User: Which surface of the target does this binder cover? The target is a monooxygenase from Actinomycetes, and the binder is a 77-residue minibinder.

Target: MSELAGQVGSFRVLLTVRVKPGLEADFEKAWAQGSAEVTAQPANLGHTLARSAQEDSVYYVVSDWTDRHSFLAFESSAEHVAHREKLHPYRNGGSLAMMHLVEGAG

Starting binder: SGKYTEEGKEEALREVIAMAVAMAFENVEAIRARLEQLKREDPSVIEYLAESLEEEVKKYGTKILKRLLALVKEVAQ

Predicted starting complex, target first:
């Protein structure tokens, strides 16, 4: 197990998505339909959608990857860009945070 | 000048596409600020982005890519 530690997922993406009020259920369904494409990527280590417990119509996507390069390559790929455009009509705002997980901290 | 290798320019391209995709262009100022920073660090990065995005738009033609190309061209001026 220790010999794998240097290449285990160290890169996390946190996407904040503001969904147009009234379109929450449709957004959740559309997101779920596209989720398999992400989790099928060898470099993806996890990909989840959560509703904010503090703000109505706000969602967080937490997506974990083996490395920054693999995430950027996938996120910017033509197939993924086209898929993401299908979700844009539901959105009313958002932000992106990219981070390296601190080794051993969690 | 010369801060970015060819690999670095490719990563910059992927980063700005990822930003545009993830934020649905809802924070254009963040994308513009990053492009302006790249231009200040190495103007040839902006040229690389424009050329590469023209190829991507020809192949796929998505609204996101077209909008990003337009923004890159604005910054390049």
């Amino acid at each position: 197990m220790s010999e794998l530690a240097g290449q285990v997922g160290s890169f996390r993406v946190l996407l904040t998505v503001r969904v147009k009020p009234g379109l929450e259920a449709d957004f959740e369904k559309a997101w779920a339909q596209g989720s398999a494409e992400v989790t099928a990527q060898p470099a993806n280590l996890g990909h989840t959608l959560a509703r904010s417990a503090q703000e109505d119509s706000v969602y967080y996507v937490v997506s974990d990857w083996t490395d920054r390069h693999s995430f950027l390559a996938f996120e910017s790929s033509a197939e993924h860009v086209a898929h993401r455009e299908k979700l844009h009509p539901y959105r009313n705002g958002g932000s992106l945070a990219m981070m390296h997980l601190v080794e051993g901290a969690g | 000048s010369g801060k970015y290798t060819e690999e670095g320019k490719e990563e910059a391209l992927r980063e700005v596409i990822a930003m545009a995709v993830a934020m649905a262009f809802e924070n254009v100022e963040a994308i513009r600020a990053r492009l302006e920073q790249l231009k200040r660090e190495d103007p040839s990065v902006i040229e690389y982005l424009a050329e590469s995005l023209e190829e991507e738009v020809k192949k796929y033609g998505t609204k996101i890519l077209k909008r990003l190309l337009a923004l890159v061209k604005e910054v390049a001026q």

Advisor: It covers a helical stretch of the target from R68 to H88, the loop residue R91 and the strand that follows. The binder's first helix runs along this surface, with E11 and E15 pairing with target R68, and the next loop brings E26 to target R91. Binder residues 60 to 64, where the third helix turns into the fourth, rest on target A78, V81, E85 and H88. All structures and binding outcomes here are computed estimates, and none has been measured.

User: With the starting design as the current lead, how does V21W/I64F fare?

Advisor: This candidate is predicted to bind more weakly. Binder V21 fits against target V81 and R84, and binder I64 against target V81, E85 and H88. The aromatic replacements may be too bulky there, but the candidate cannot be placed reliably, and neither change is tested alone.

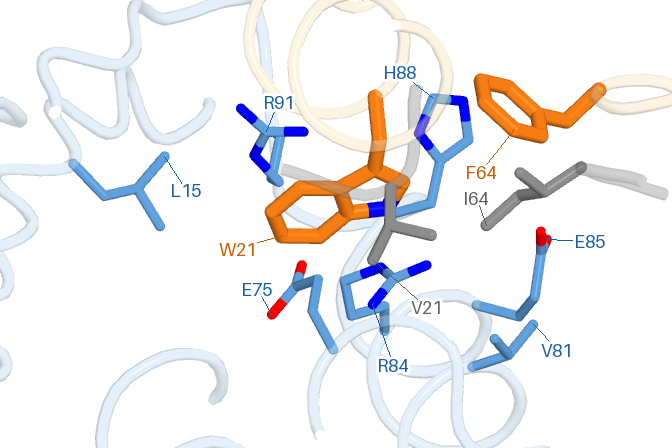
V21W/I64F near target V81, R84, E85 and H88, with old side chains in gray, new ones in orange and target residues in blue. In every panel, a dashed line is a polar contact in that particular model; some don't hold up in repeat predictions, and the text doesn't count them.

User: What about A18R/Y60V?

Advisor: Predicted binding is far weaker. In the current lead, A18 lies against target E75, and Y60 against target A78. The new contacts are uncertain. Arginine might seem a good partner for a glutamate, but a site that suits alanine may have no room for it.

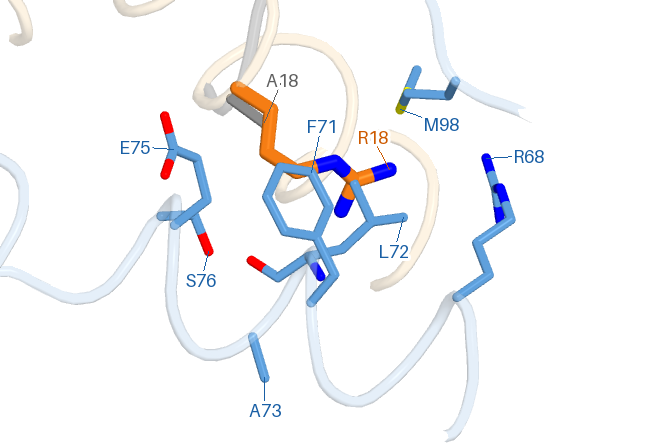
A18R laid onto the earlier design's pose, near target F71, L72, E75 and S76.

User: And I17H/V21F, both in the first helix?

Advisor: The pair is predicted to bind more weakly. Binder I17 normally touches target S76, and no dependable arrangement emerges for the new rings. A large aromatic at binder position 21 again accompanies a loss, which suggests crowding near target V81 and R84, although the histidine could contribute.

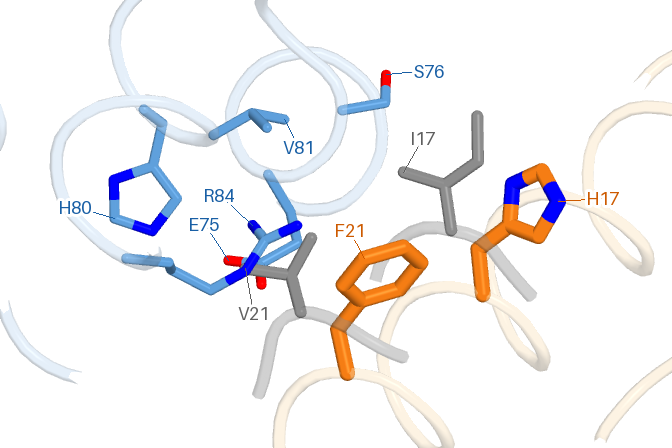
I17H/V21F beside target E75, S76, H80, V81 and R84.

User: What does Y60I do?

Advisor: Predicted binding is about the same, and the current lead stays. Isoleucine rests on target A78 as tyrosine does, so this contact appears to need neither the ring nor its hydroxyl.

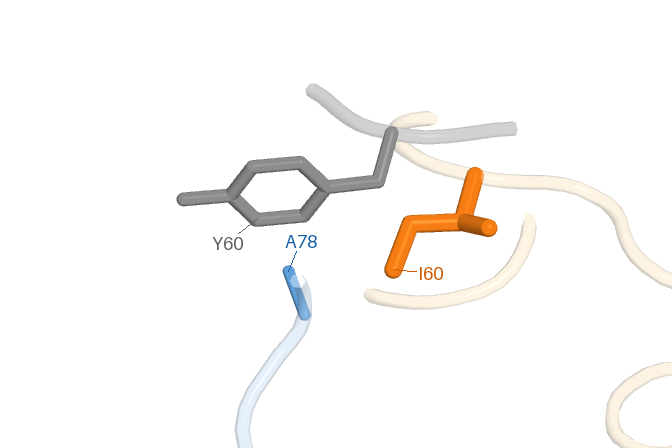
Y60I next to target A78.

User: How does I17Y compare?

Advisor: It is predicted to bind more weakly. Isoleucine's contact with target S76 gives way to an uncertain placement. This single change shows that tyrosine is disfavored at binder position 17, plausibly because its ring is too large to lie against the target helix.

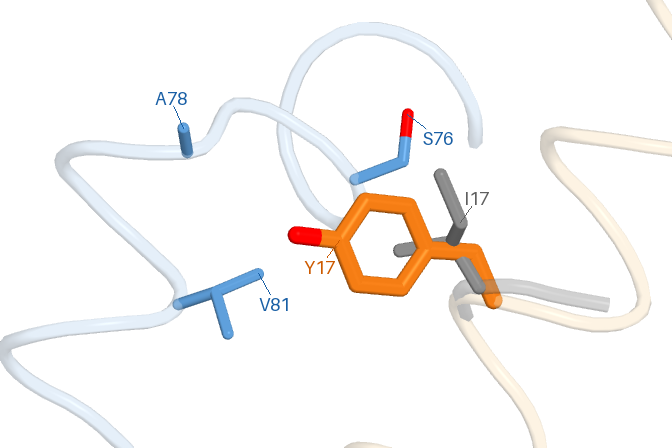
I17Y with target S76, A78 and V81.

User: What happens with R14A/K63L?

Advisor: Weaker binding is predicted, with no trustworthy picture of the new interface. Binder R14 lies along target L72 and S76, a surface that alanine would probably leave uncovered. Binder K63, in the fourth helix, has a backbone hydrogen bond with target E85, which leucine could in principle keep. That casts suspicion on R14A without isolating it.

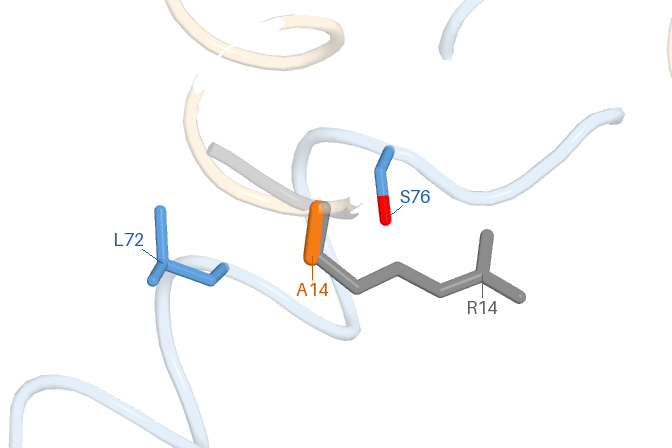
R14A beside target L72 and S76.

User: What about T62L, in the loop before the fourth helix?

Advisor: It leaves predicted binding essentially level and is not kept. Threonine touches target V81 and E85, and leucine extends that patch to A78 and A82. Meanwhile, binder V21 loses its backbone hydrogen bond with target H88, which may offset the broader packing.

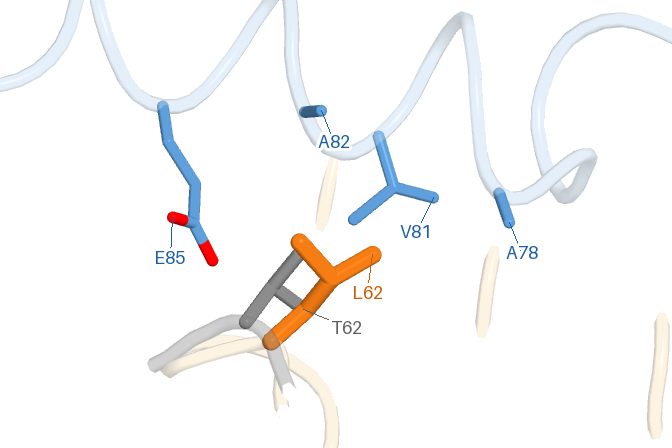
T62L among target A78, V81, A82 and E85.

User: How does E11R/R14M turn out?

Advisor: This candidate is predicted to bind more weakly. Binder E11 forms a salt bridge with target R68 and a hydrogen bond with target H69, so arginine would put a positive charge opposite another. Methionine also replaces the binder arginine lying on target L72 and S76. Repulsion is a reasonable inference, though the new geometry is unresolved.

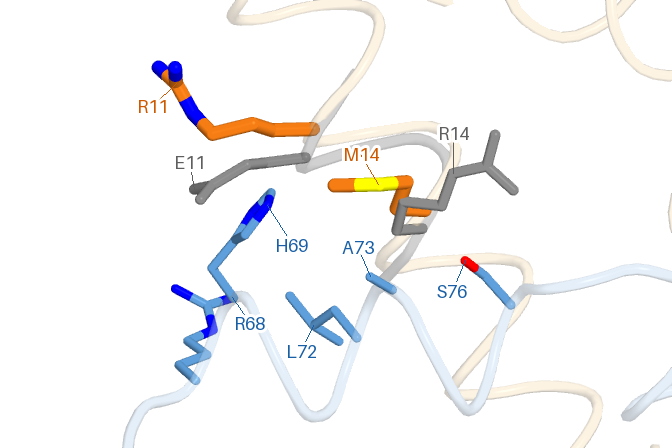
E11R/R14M near target R68, H69, L72 and S76.

User: And the combination T62L/I64T?

Advisor: It is predicted to bind more tightly and becomes the current lead. Binder L62 again spreads over target A78, V81, A82 and E85. At binder position 64, threonine gives up isoleucine's contact with target H88, keeps those with V81 and E85, and adds a hydrogen bond to E85 alongside the backbone one. Since T62L alone makes little difference, I64T appears to supply the gain in this setting, probably by offering a hydroxyl to the carboxylate.

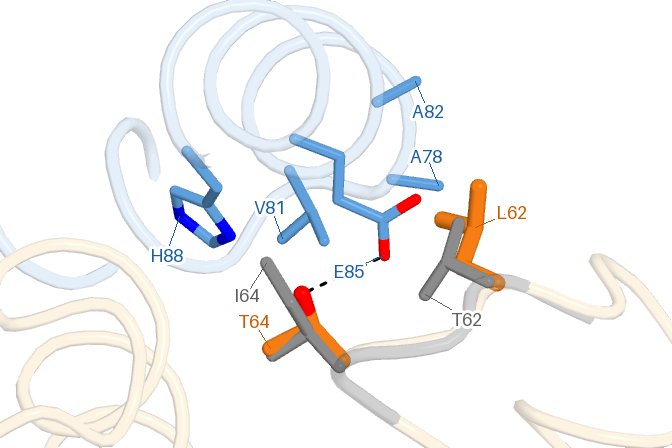
T62L/I64T with target A78, V81, A82, E85 and H88.

User: On that background, what does V21S do?

Advisor: Tighter binding is predicted, so V21S is carried forward. Serine loses valine's packing against target R84 but retains the V81 contact and the backbone hydrogen bond with H88. Binder R34 also comes near target R68, an unfavorable pairing of like charges. These contacts do not explain the gain, though a small polar residue may fit more easily between target E75 and R84.

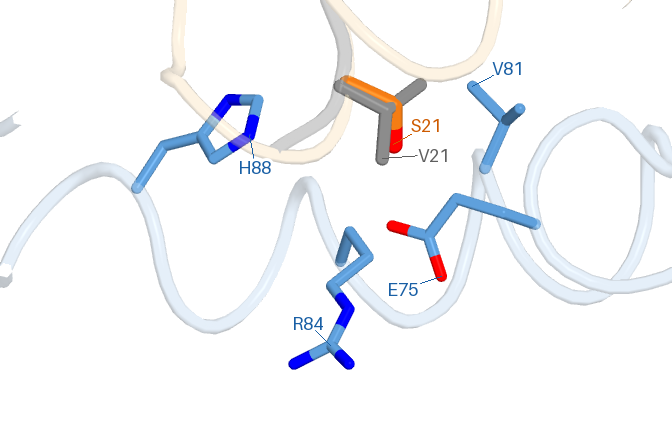
V21S among target E75, V81, R84 and H88.

User: What comes of A22F/N27L?

Advisor: The candidate is predicted to bind far more weakly. Binder A22 touches target L96, while phenylalanine also reaches V13, L15, F71, E75 and R84. In the binder loop, N27 only grazes target G94, whereas leucine meets S95. However, binder E26 loses its hydrogen bonds to the backbone of target G93 and G94. The added bulk may displace the loop, costing more than the extra packing returns.

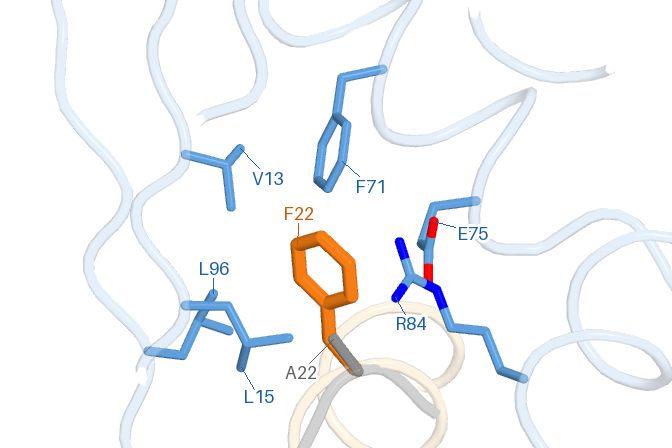
A22F with target V13, L15, F71, E75, R84 and L96.

User: How about M23D/A24D, where the first helix ends?

Advisor: Binding is predicted to weaken. Binder D23 hydrogen-bonds to the backbone of target S95 but loses methionine's contact with L96. Binder D24 hydrogen-bonds to target H88 but loses alanine's contact with R91. The bond from binder E26 to target G93 goes too. The new bonds may not repay the lost packing and the cost of stripping water from the carboxylates.

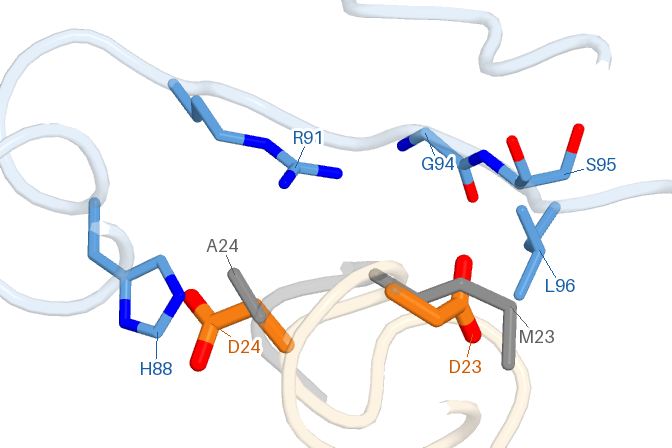
M23D/A24D beside target H88, R91, S95 and L96.

User: What is the result for A22K/Y60L?

Advisor: Much weaker binding is predicted, and the binder has no reliable placement. Lysine puts a long, charged chain where alanine meets the hydrophobic target L96. That is the likelier cause, since the earlier Y60I is tolerated against target A78, but leucine is not tested alone.

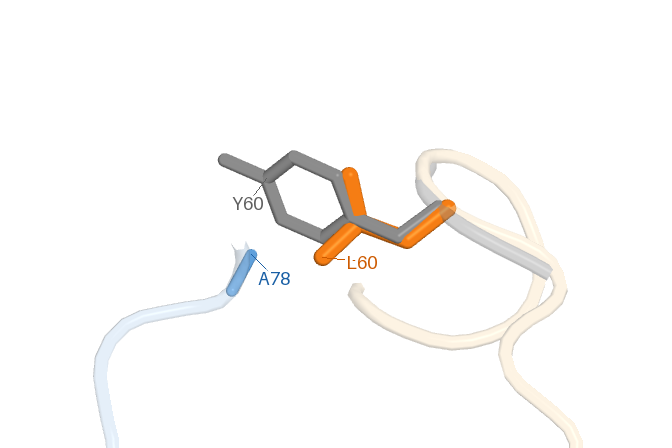
Y60L laid onto the earlier design's pose, beside target A78.

User: And E15S/A22Y?

Advisor: This pair is predicted to bind more weakly. Binder E15 has a salt bridge with target R68 and packs against L72, while serine scarcely reaches either. Binder Y22 meets the same target residues as phenylalanine does, including V13, L15 and F71. Every larger residue tried at position 22 accompanies a loss, though always with a second change.

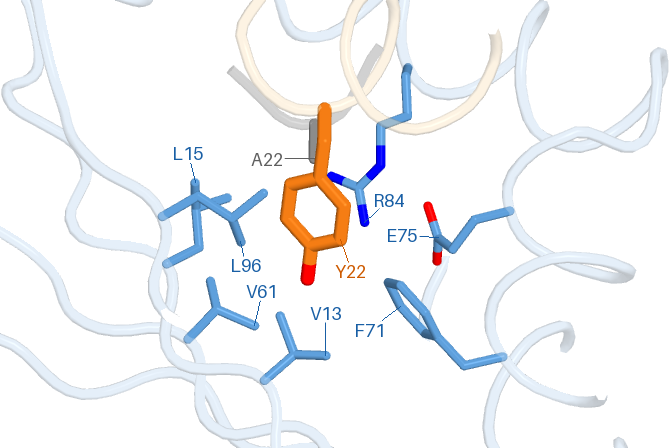
A22Y among target V13, L15, F71, E75, R84 and L96.

User: Where does R14L/A18G land?

Advisor: It is predicted to bind far more weakly. Leucine preserves arginine's contacts with target L72 and S76, while glycine loses most of alanine's contact with target E75. So modest a difference does not explain the size of the drop. Glycine may also destabilize the binder's first helix.

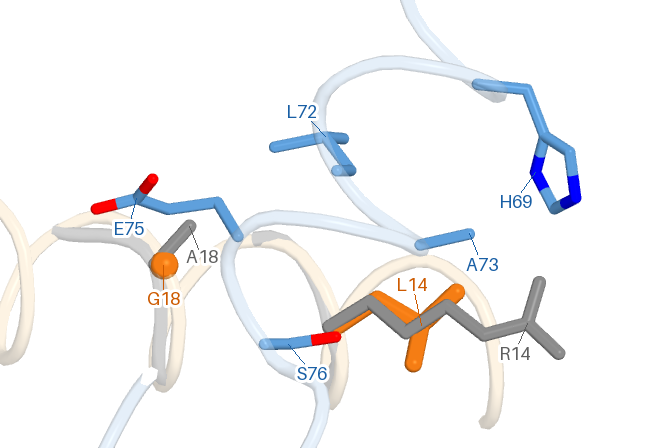
R14L/A18G near target L72, E75 and S76.

User: What about A24G/E26D, in the loop after that helix?

Advisor: Predicted binding tightens, making this the current lead. Binder G24 trades alanine's packing on target H88 and R91 for a backbone hydrogen bond with H88. Binder D26 keeps the salt bridge with target R91 and the bond to G93, loses the bond to G94 and touches N92.

Nearby, binder M19 now meets target L96, binder S21 bonds to the backbone of target E75, and the backbone bond with target R91 passes from binder A22 to M23. A flexible glycine and a shorter acid may let the segment settle closer, but their contributions cannot be separated.

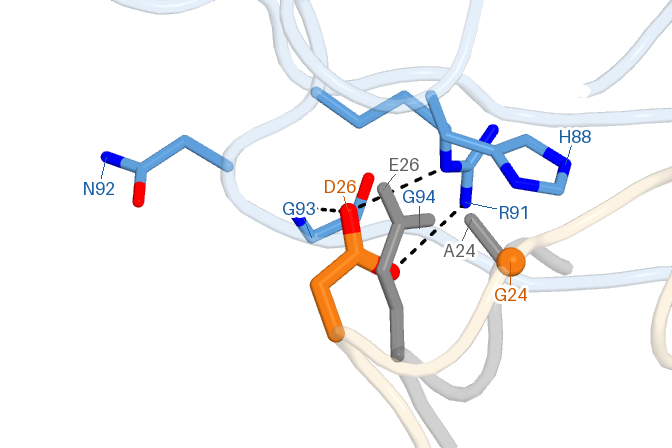
A24G/E26D with target H88, R91, N92, G93 and G94.

User: How does S21V/Y60H compare with that?

Advisor: It is predicted to bind more weakly. Valine regains contact with target R84 but gives up serine's hydrogen bonds to target E75, and binder G24 loses its bond with target H88. Histidine rests on target A78 just as tyrosine does. Together with the earlier V21S result, this points toward serine's value at binder position 21.

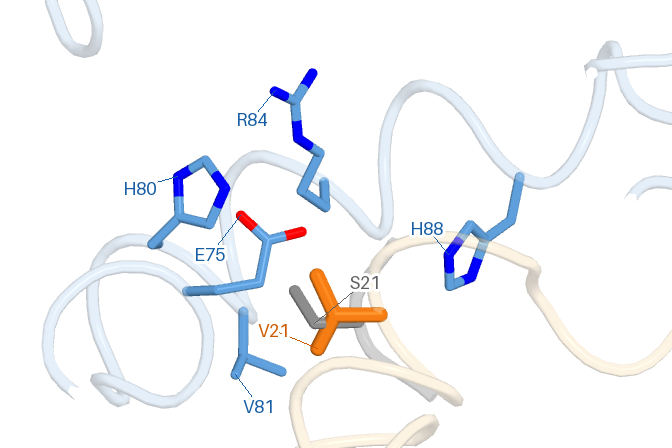
S21V among target E75, H80, V81, R84 and H88.

User: What does E11L/E15R do?

Advisor: The prediction is for weaker binding. Both binder glutamates lose their salt bridges with target R68. Leucine only brushes target R68 and L72, and arginine keeps the contact with target M98 but not L72. Binder R34 is no longer close to target R68, but any relief seems too small to replace the lost attraction.

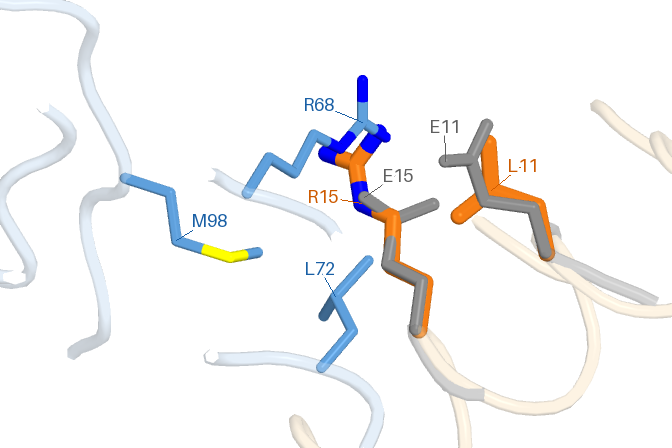
E11L/E15R near target R68, L72 and M98.

User: And I17S?

Advisor: Predicted binding hardly moves, so the current lead stands. Serine touches target S76 as isoleucine does, and binder R14 picks up a contact with target H69. Binder position 17 apparently tolerates shrinking better than it tolerates a ring.

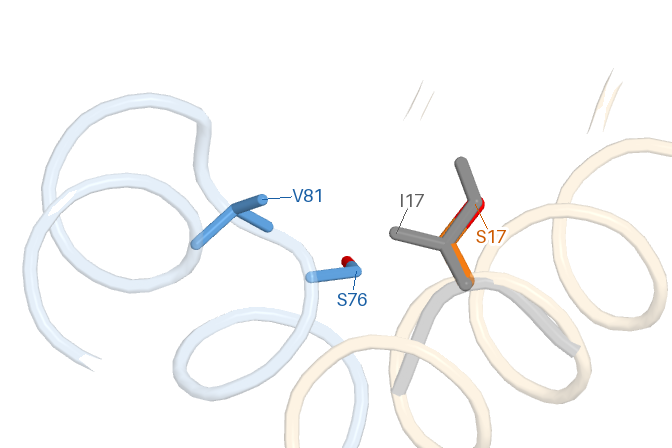
I17S beside target S76 and V81.

User: Which candidate ranks highest overall?

Advisor: The one carrying V21S/A24G/E26D/T62L/I64T. It is predicted to bind far more tightly than the starting design, and its interface is modelled with confidence.

Final binder: SGKYTEEGKEEALREVIAMASAMGFDNVEAIRARLEQLKREDPSVIEYLAESLEEEVKKYGLKTLKRLLALVKEVAQ

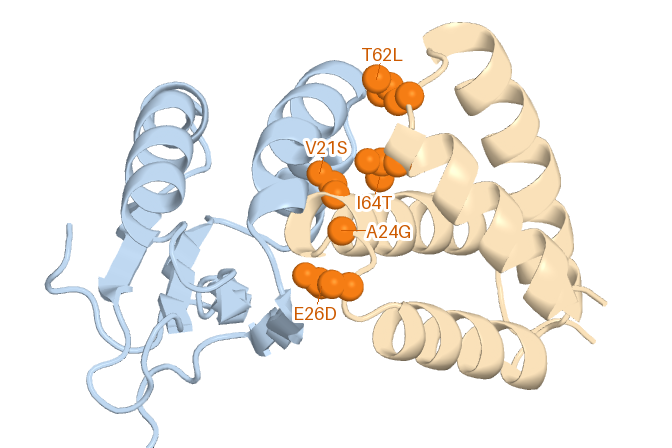
The whole final complex, with the target in pale blue, the binder in pale orange and side chains that differ from the start as orange spheres.

User: What does this target want from a binder?

Advisor: The predictions favor acidic side chains at both ends of the site, with binder E11 and E15 facing target R68 and binder D26 facing target R91. Between them, they favor small hydroxyl residues that bond to the target's glutamates: binder S21 for E75 and binder T64 for E85. Glycine at binder loop position 24 does well in company with D26.

For packing, they favor keeping binder R14 over target L72 and S76, alanine at binder positions 18 and 22, and binder M23 against target L96. There is more freedom elsewhere in the binder, where position 17 accepts serine, 60 accepts isoleucine, and 62 accepts threonine or leucine.

They disfavor aromatic rings at binder positions 17, 21, 22 and 64, long basic residues at 18 and 22, glycine at 18, aspartates at 23 and 24, and removal of the acids facing target R68. Most of those cautions come from paired changes, so they apply more firmly to the combinations than to any one residue.